A tyrosine near the end of the last helix offered a broad aromatic face at the edge of this site, which otherwise mixed small and aliphatic side chains with scattered charges. The target was a four-helix bundle protein from Polyangium, possibly a single domain of it, and the binder was a three-helix minibinder of 94 residues.

Target sequence: MAGDAAGVAEQIERKDSDLARQLRRAMHSVALNTAEGAGNVAGHKRQRYQSALGSACEVLACIQVAQAMRYIGGVDARVLERMDHVIATLGRLVYRRTS

Starting binder sequence: QSAVFRKFYRIRSRLGRSPSSKKRFVGIYSDVFLYVIERAIERVKEKIKKSKDEEEKKEKEEKIKAVEKLREELLEALYEVYKESQKEAEKAQQ

Backbone model:
Amino acid sequence: MAGDAAGVAEQIERKDSDLARQLRRAMHSVALNTAEGAGNVAGHKRQRYQSALGSACEVLACIQVAQAMRYIGGVDARVLERMDHVIATLGRLVYRRTS
Amino acid sequence: QSAVFRKFYRIRSRLGRSPSSKKRFVGIYSDVFLYVIERAIERVKEKIKKSKDEEEKKEKEEKIKAVEKLREELLEALYEVYKESQKEAEKAQQ
Repeated sequence: MAGDAAGVAEQIERKDSDLARQLRRAMHSVALNTAEGAGNVAGHKRQRYQSALGSACEVLACIQVAQAMRYIGGVDARVLERMDHVIATLGRLVYRRTS
Repeated sequence: QSAVFRKFYRIRSRLGRSPSSKKRFVGIYSDVFLYVIERAIERVKEKIKKSKDEEEKKEKEEKIKAVEKLREELLEALYEVYKESQKEAEKAQQ
């Protein structure tokens, strides 16, 4: 069952391997840049979180394109809500005021 | 039909009230989304050029139209966010 983004990538791969690879790379980038942001000083934290934010937007974009092209059926609403939450959280980390 | 629009509005409302924060988010989101869309269209167009199967070409053309509609929805949502940020900037100057 495709209850997460990795499962979505598996479904896409049978129809468009390039889009599936793009989605997987974006997923990995979110995880990597978020972890590196959490471990860095303030200036470097923002840069890493900004990269993670771009990648999170890319994950969501890949899923929506795959839906539009009918490479996948429905996507579990919880997956989409999780991505919305990740994007909102990263946005607050990137765009909050610095003292 | 406004799933993209609702996602923009929901995410935008969670980013705070600064016009510059909203502007930067809109820029990042739109650039990434348009990039993914344009790359997907390019890949399908290349497959159409190589195909000799007329039914396959028709199916792929329908996929391009669906993604072009997604692009139109994205651009419409971006315009709404842009209008809101201009309105907020004008109020700040009063």

All structures and outcomes were computed, not measured, with each variant ranked by how a structure prediction model judged its interface. Every mutation was made in the binder, on the top-ranked design up to that point, called the reference.

## Design 1: positions 24 and 43

With p.Arg24Phe and p.Arg43Tyr, the design ranked far worse than the starting reference. The binder's Arg24 had rested against target Tyr95, while its Arg43 had formed a salt bridge with target Asp16 and touched Asp18. Trading both charges for rings left no reliable placement of the binder, so there were no new contacts to read and neither mutation could be singled out.

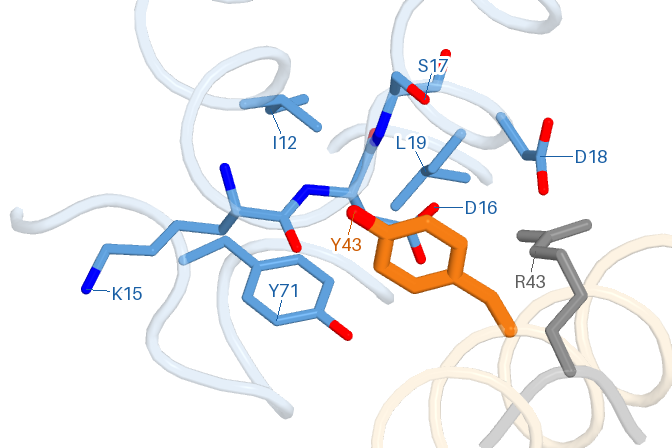
p.Arg43Tyr overlaid on the earlier design's pose near target Asp16, Asp18 and Tyr71, with the old side chain gray, the new one orange and target residues blue. Throughout, dashed lines are the polar contacts of just the one model drawn; the description keeps to bonds found in a majority of the models.

## Design 2: position 63

On its own, p.Lys63Tyr ranked far worse. The binder's Lys63 had hydrogen-bonded to the backbone of target Met69 and lain against Met69 and Tyr71. Tyrosine kept that packing and reached target Arg70, but lost the hydrogen bond. A rigid ring may have suited this end of the helix less well than a flexible polar chain, and contacts gained elsewhere did not compensate.

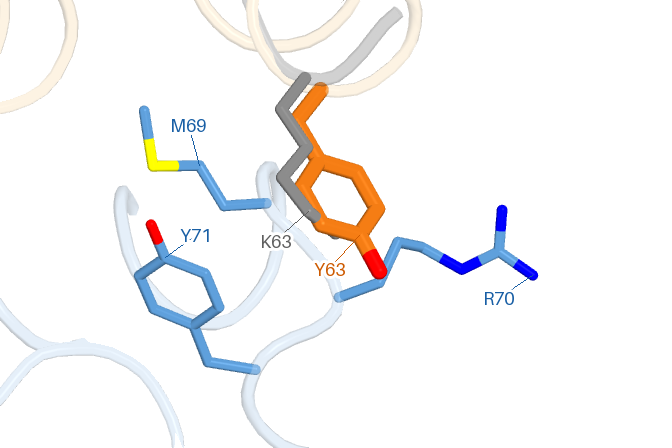
p.Lys63Tyr beside target Met69, Arg70 and Tyr71.

## Design 3: positions 14 and 66

The pair p.Arg14Ser and p.Ala66Leu left the ranking about level. At binder position 14, packing against target Ala88 gave way to a backbone hydrogen bond with target Arg92. The larger Leu66 stayed on target Ala68 and extended to Arg70. New polar contacts with target Gln22 and Asp16 brought no net benefit, and the reference stood.

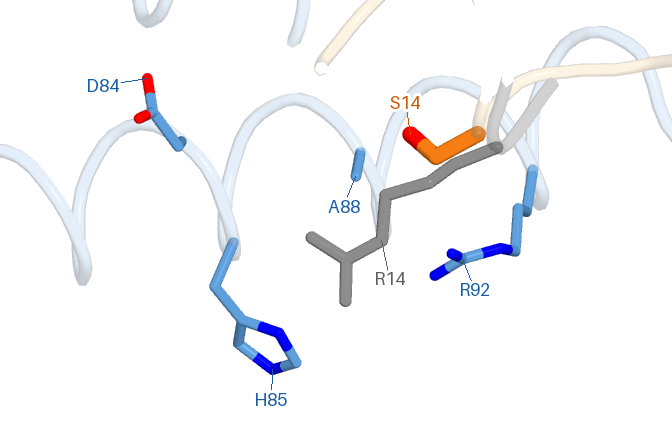
p.Arg14Ser with target Asp84, His85, Ala88 and Arg92.

## Design 4: position 4

p.Val4Leu made no real difference to the ranking. Both side chains only grazed target Gln64, so the extra carbon apparently found nothing to bury itself against. The mutation was not kept.

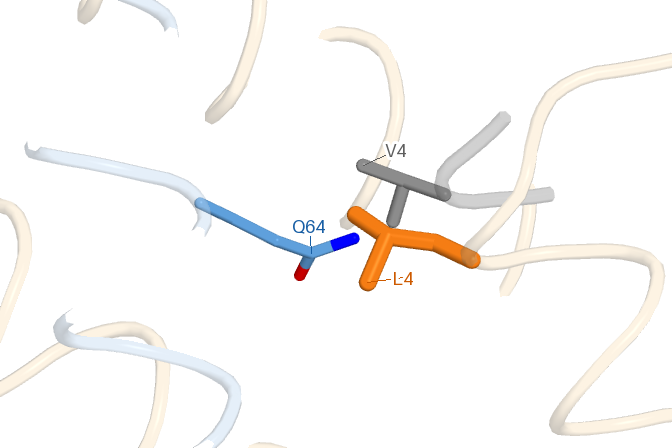
p.Val4Leu next to target Gln64.

## Design 5: positions 7 and 70

Combining p.Lys7Leu with p.Leu70Asp ranked far worse, and the model could not dock this binder with any confidence. The binder's Lys7 had lain along target Leu60 and paired with Asp84, and its Leu70 had covered target Gln64 and Val65. One mutation removed a salt bridge and the other put a charge where a nonpolar contact had been. Either could have been responsible.

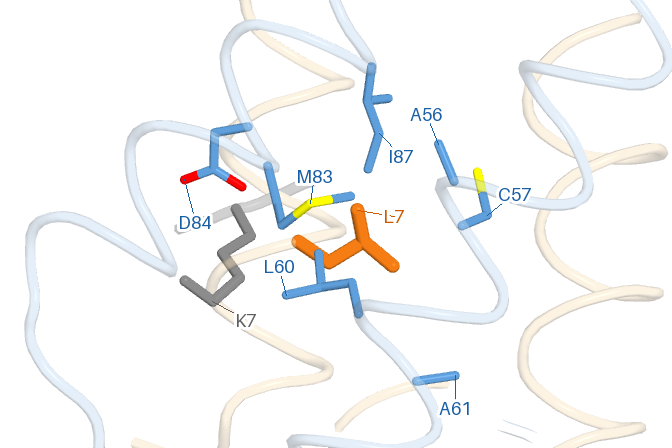
p.Lys7Leu superimposed on the earlier design's pose, near target Leu60, Asp84 and Ile87.

## Design 6: positions 43 and 63

p.Arg43Lys together with p.Lys63Gln ranked better, and this design became the reference. The binder's Gln63 retained the hydrogen bond to the backbone of target Met69, which an amide can donate without carrying a charge, though it no longer lay against Tyr71. Lys43 gave up the salt bridge to target Asp16 and only brushed Asp18. The binder's Lys47 took over Asp16, however, and its Arg39 hydrogen-bonded to target Gln22. This rearrangement may have helped, but similar contacts had appeared in design 3 without a gain.

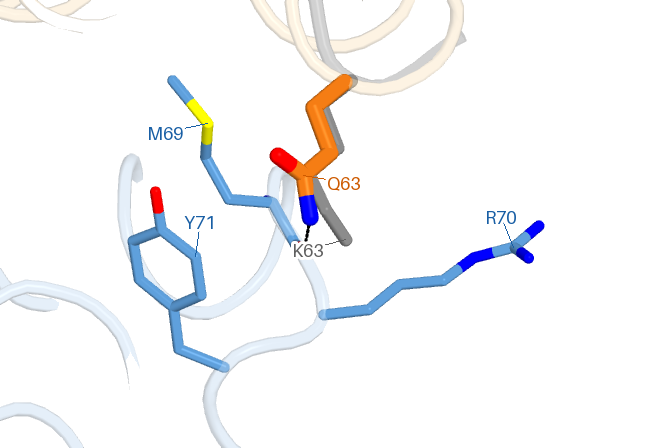
p.Lys63Gln beside target Met69, Arg70 and Tyr71.

## Design 7: position 37

The single mutation p.Ile37Trp ranked far worse. The binder's Ile37 had made only marginal contact with target Val65, and with tryptophan there no dependable complex emerged. The bulky indole may have crowded the target or the binder's own helices. A light contact did not guarantee spare room.

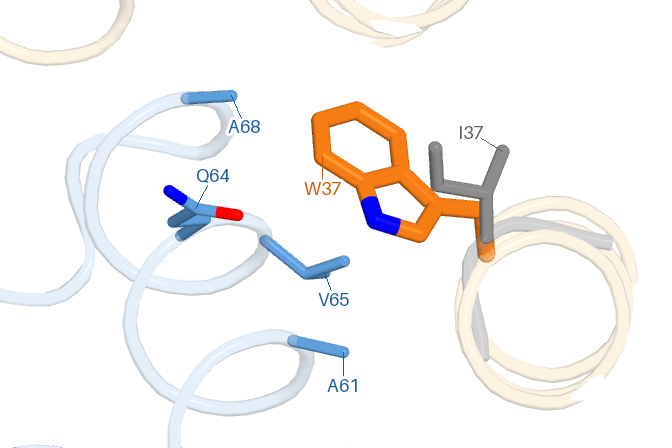
p.Ile37Trp near target Ala61, Gln64, Val65 and Ala68.

## Design 8: positions 7 and 25

A design carrying p.Lys7Gln and p.Phe25Trp ranked much like the reference and was set aside. In that reference, the binder's Lys7 touched target Leu60 and Gln64 but no longer paired with Asp84, so glutamine, which stayed on Leu60, had no salt bridge to lose. Trp25 held target Leu53 and Ile87, as phenylalanine had, and exchanged Tyr95 for Cys57. This nonpolar patch seemed to accept either ring.

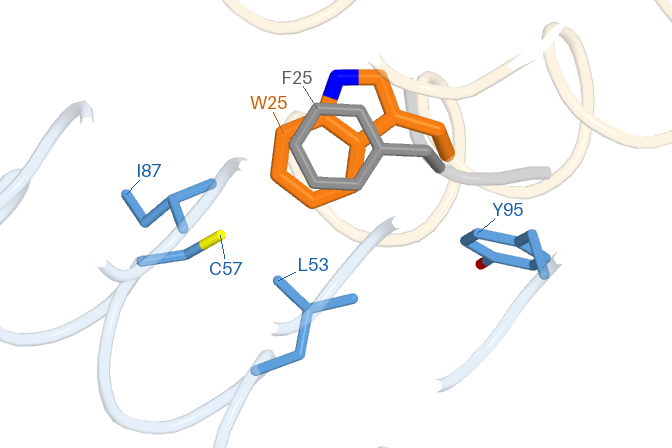
p.Phe25Trp among target Leu53, Cys57, Ile87 and Tyr95.

## Design 9: positions 4 and 21

After p.Val4Asp and p.Ser21Ala, the ranking was essentially unchanged. The binder's Asp4 skimmed target Gln64 just as valine had, and Ala21 lost serine's faint touch on target Tyr95. Both positions appeared peripheral in this pose, and neither mutation was carried forward.

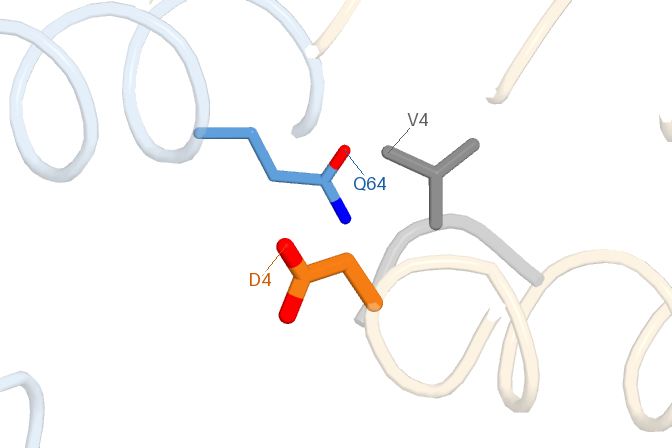
p.Val4Asp next to target Gln64.

## Design 10: position 7

p.Lys7Arg ranked better and gave a new reference. Lysine had lain against target Leu60 and Gln64. Arginine kept Leu60, reached Leu80, hydrogen-bonded to the Leu80 backbone and formed a salt bridge with Asp84. Its longer reach and forked guanidinium group probably let it serve the backbone and the carboxylate at once. The binder's Ile11 also settled against target Asp84 and Ala88, while its Tyr29 lost touch with target Cys57.

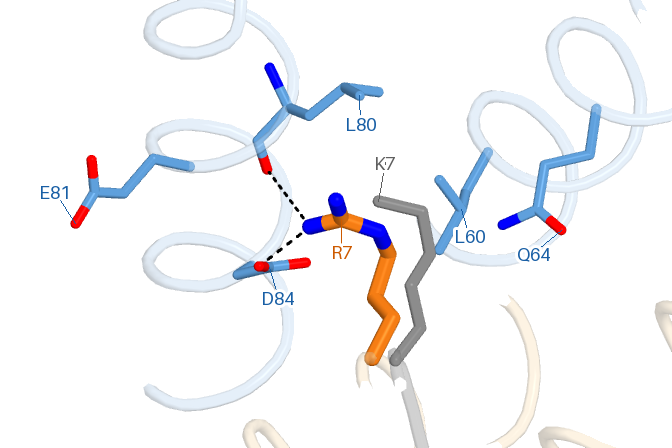
p.Lys7Arg with target Leu60, Gln64, Leu80, Glu81 and Asp84.

## Design 11: positions 24 and 70

With p.Arg24Glu and p.Leu70Val, the design ranked far worse. The binder's Glu24 did not maintain arginine's contact with target Tyr95, and the shorter Val70 left target Gln64 and Val65, merely grazing Ala68. The binder moved on the target, its Ser21 losing Tyr95 and its Lys47 losing Asp16. Both ends of the interface seemed to loosen, and the mutations could not be judged separately.

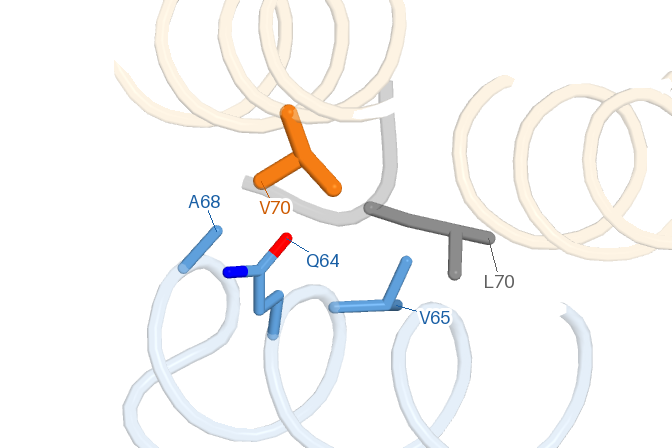
p.Leu70Val near target Gln64, Val65 and Ala68, with the old binder overlaid on the new pose.

## Design 12: position 66

p.Ala66Gly ranked on a par with the reference and was not adopted. Alanine and glycine each had only a slight contact with target Ala68. The binder's Gln63 lost its hydrogen bond to target Met69 but gained contact with Tyr71, and its Leu70 met target Ala68. That hydrogen bond was apparently dispensable here, so its loss alone was unlikely to explain design 2.

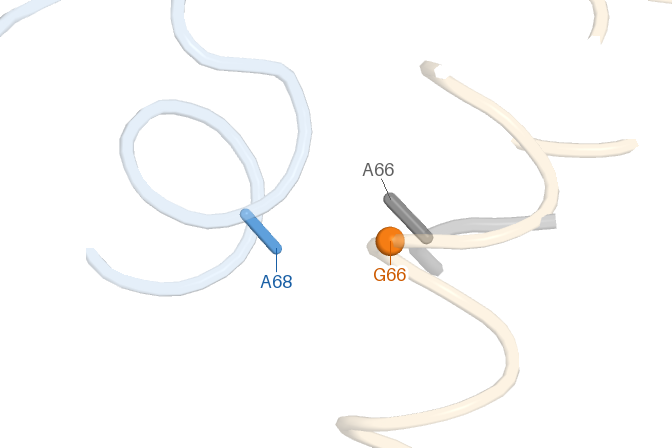
p.Ala66Gly next to target Ala68.

## Design 13: positions 14 and 24

Introducing p.Arg14Phe and p.Arg24Met left the design ranked about the same, and the reference stayed. The binder's Phe14 kept target Ala88 and added His85, but the backbone hydrogen bond to target Arg92 disappeared. Met24 lay against target Tyr95 as arginine had, suggesting that a long, flexible chain could make this contact without a positive charge.

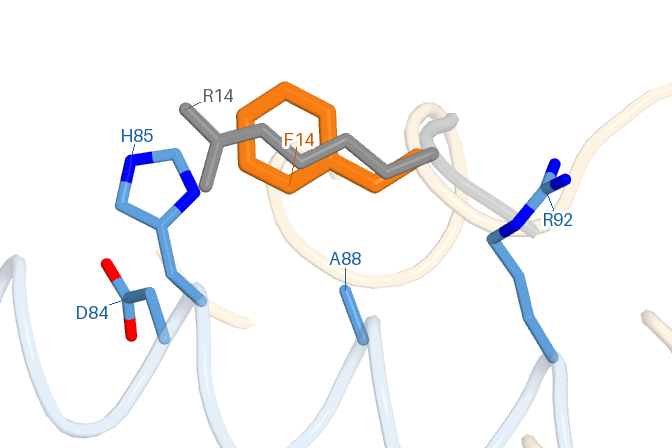
p.Arg14Phe with target Asp84, His85, Ala88 and Arg92.

## Design 14: positions 17 and 28

The design with p.Arg17Leu and p.Ile28Phe ranked better, and both mutations entered the reference. In a binder loop, Arg17 had made no lasting contact, whereas leucine nestled against target Tyr95 and Arg96. Ile28 had only skimmed target Gln50, Leu53 and Tyr95. Phenylalanine lay firmly over Gln50, Leu53 and Gly54, where the missing side chain of glycine plausibly left room for a ring. The binder's Phe25 also gained target Leu53 and Gly91, and its Tyr29 regained target Cys57. Broader nonpolar burial was the likely benefit, though each mutation's share was unknown.

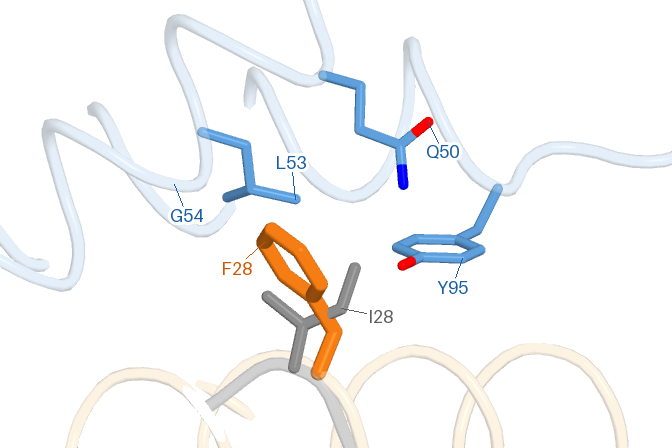
p.Ile28Phe with target Gln50, Leu53, Gly54 and Tyr95.

## Design 15: positions 24 and 43

p.Arg24Trp with p.Lys43Arg ranked worse and was dropped. The binder's Arg43 recovered its salt bridge to target Asp16 and its packing against Asp18, and Trp24 still met target Tyr95. Nearby, though, the binder's Leu17 lost target Arg96, Ser21 lost its hydrogen bond to the Tyr95 backbone, and Phe25 lost Gly91. The indole may have displaced its neighbors, although a cost from Arg43 could not be excluded.

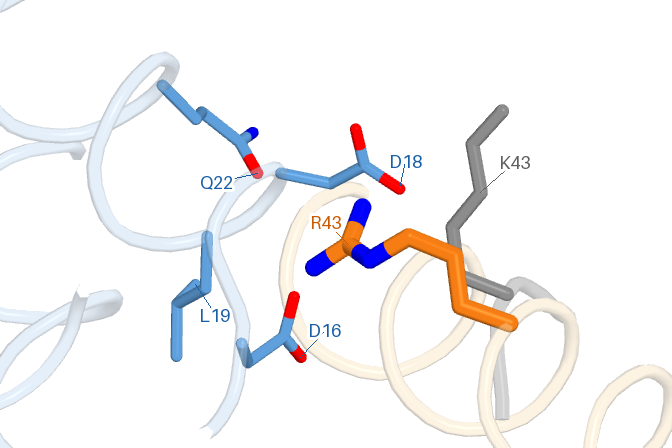
p.Lys43Arg near target Asp16, Asp18, Leu19 and Gln22.

## Design 16: positions 25 and 39

Pairing p.Phe25Val with p.Arg39Lys ranked worse than the reference. The binder's Phe25 had spanned target Leu53, Ile87, Gly91 and Tyr95, but valine reached only Tyr95. Lys39 lost arginine's hydrogen bond to target Gln22 and hardly met that residue. The binder's Ile11, Tyr29 and Phe33 also shed contacts, despite a new hydrogen bond from Tyr29 to target Gln64. An underfilled nonpolar patch and a lost polar link were both plausible causes.

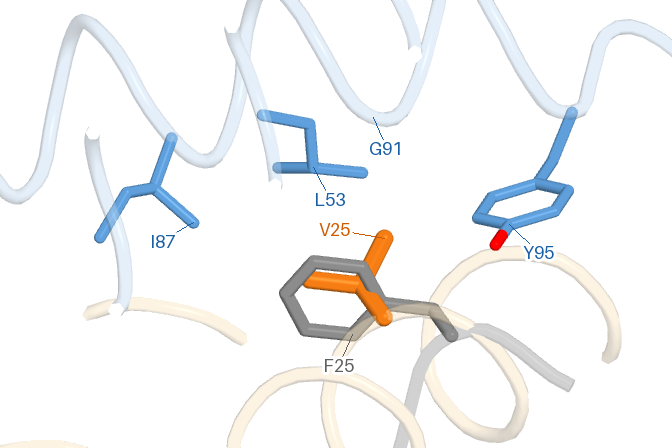
p.Phe25Val among target Leu53, Ile87, Gly91 and Tyr95.

## The final design

Design 14 was the best overall. It carried p.Lys7Arg, p.Arg17Leu, p.Ile28Phe, p.Arg43Lys and p.Lys63Gln, ranked far better than the start, and had a confidently predicted interface.

Final binder sequence: QSAVFRRFYRIRSRLGLSPSSKKRFVGFYSDVFLYVIERAIEKVKEKIKKSKDEEEKKEKEEQIKAVEKLREELLEALYEVYKESQKEAEKAQQ

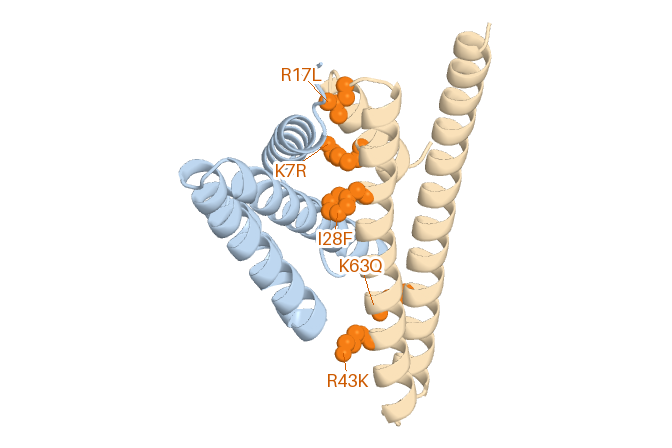
The whole final complex, with the target pale blue, the binder pale orange and the side chains that differ from the start as orange spheres.

## What the target wanted

The predictions favored a broad nonpolar face on the binder's second helix. Phe25, Phe28 and Tyr29 covered the target surface around Leu53, Gly54, Cys57 and Ile87. The binder's Val32, Phe33 and Val36 continued across target Cys57 to Gln64, though these positions were never varied. Around target Tyr95, the favored arrangement was leucine at binder position 17 and a flexible chain, arginine or methionine, at 24. At the other end, the binder's Val44, Val67 and Leu70 covered target Val65 and Met69.

Among polar contacts, the clearest predicted preference was for arginine at binder position 7, reaching target Asp84 and the Leu80 backbone. Lys43 and Gln63 were favored as a pair, with the binder's Lys47 bridging to target Asp16 and its Arg39 bonding to target Gln22. Binder positions 4, 14 and 66 tolerated varied side chains.

The predictions argued most directly against tryptophan at binder position 37 and tyrosine at 63. On weaker evidence from paired mutations, they also disfavored a ring or an acid at 24, a small side chain at 25 and a shorter or charged replacement for Leu70.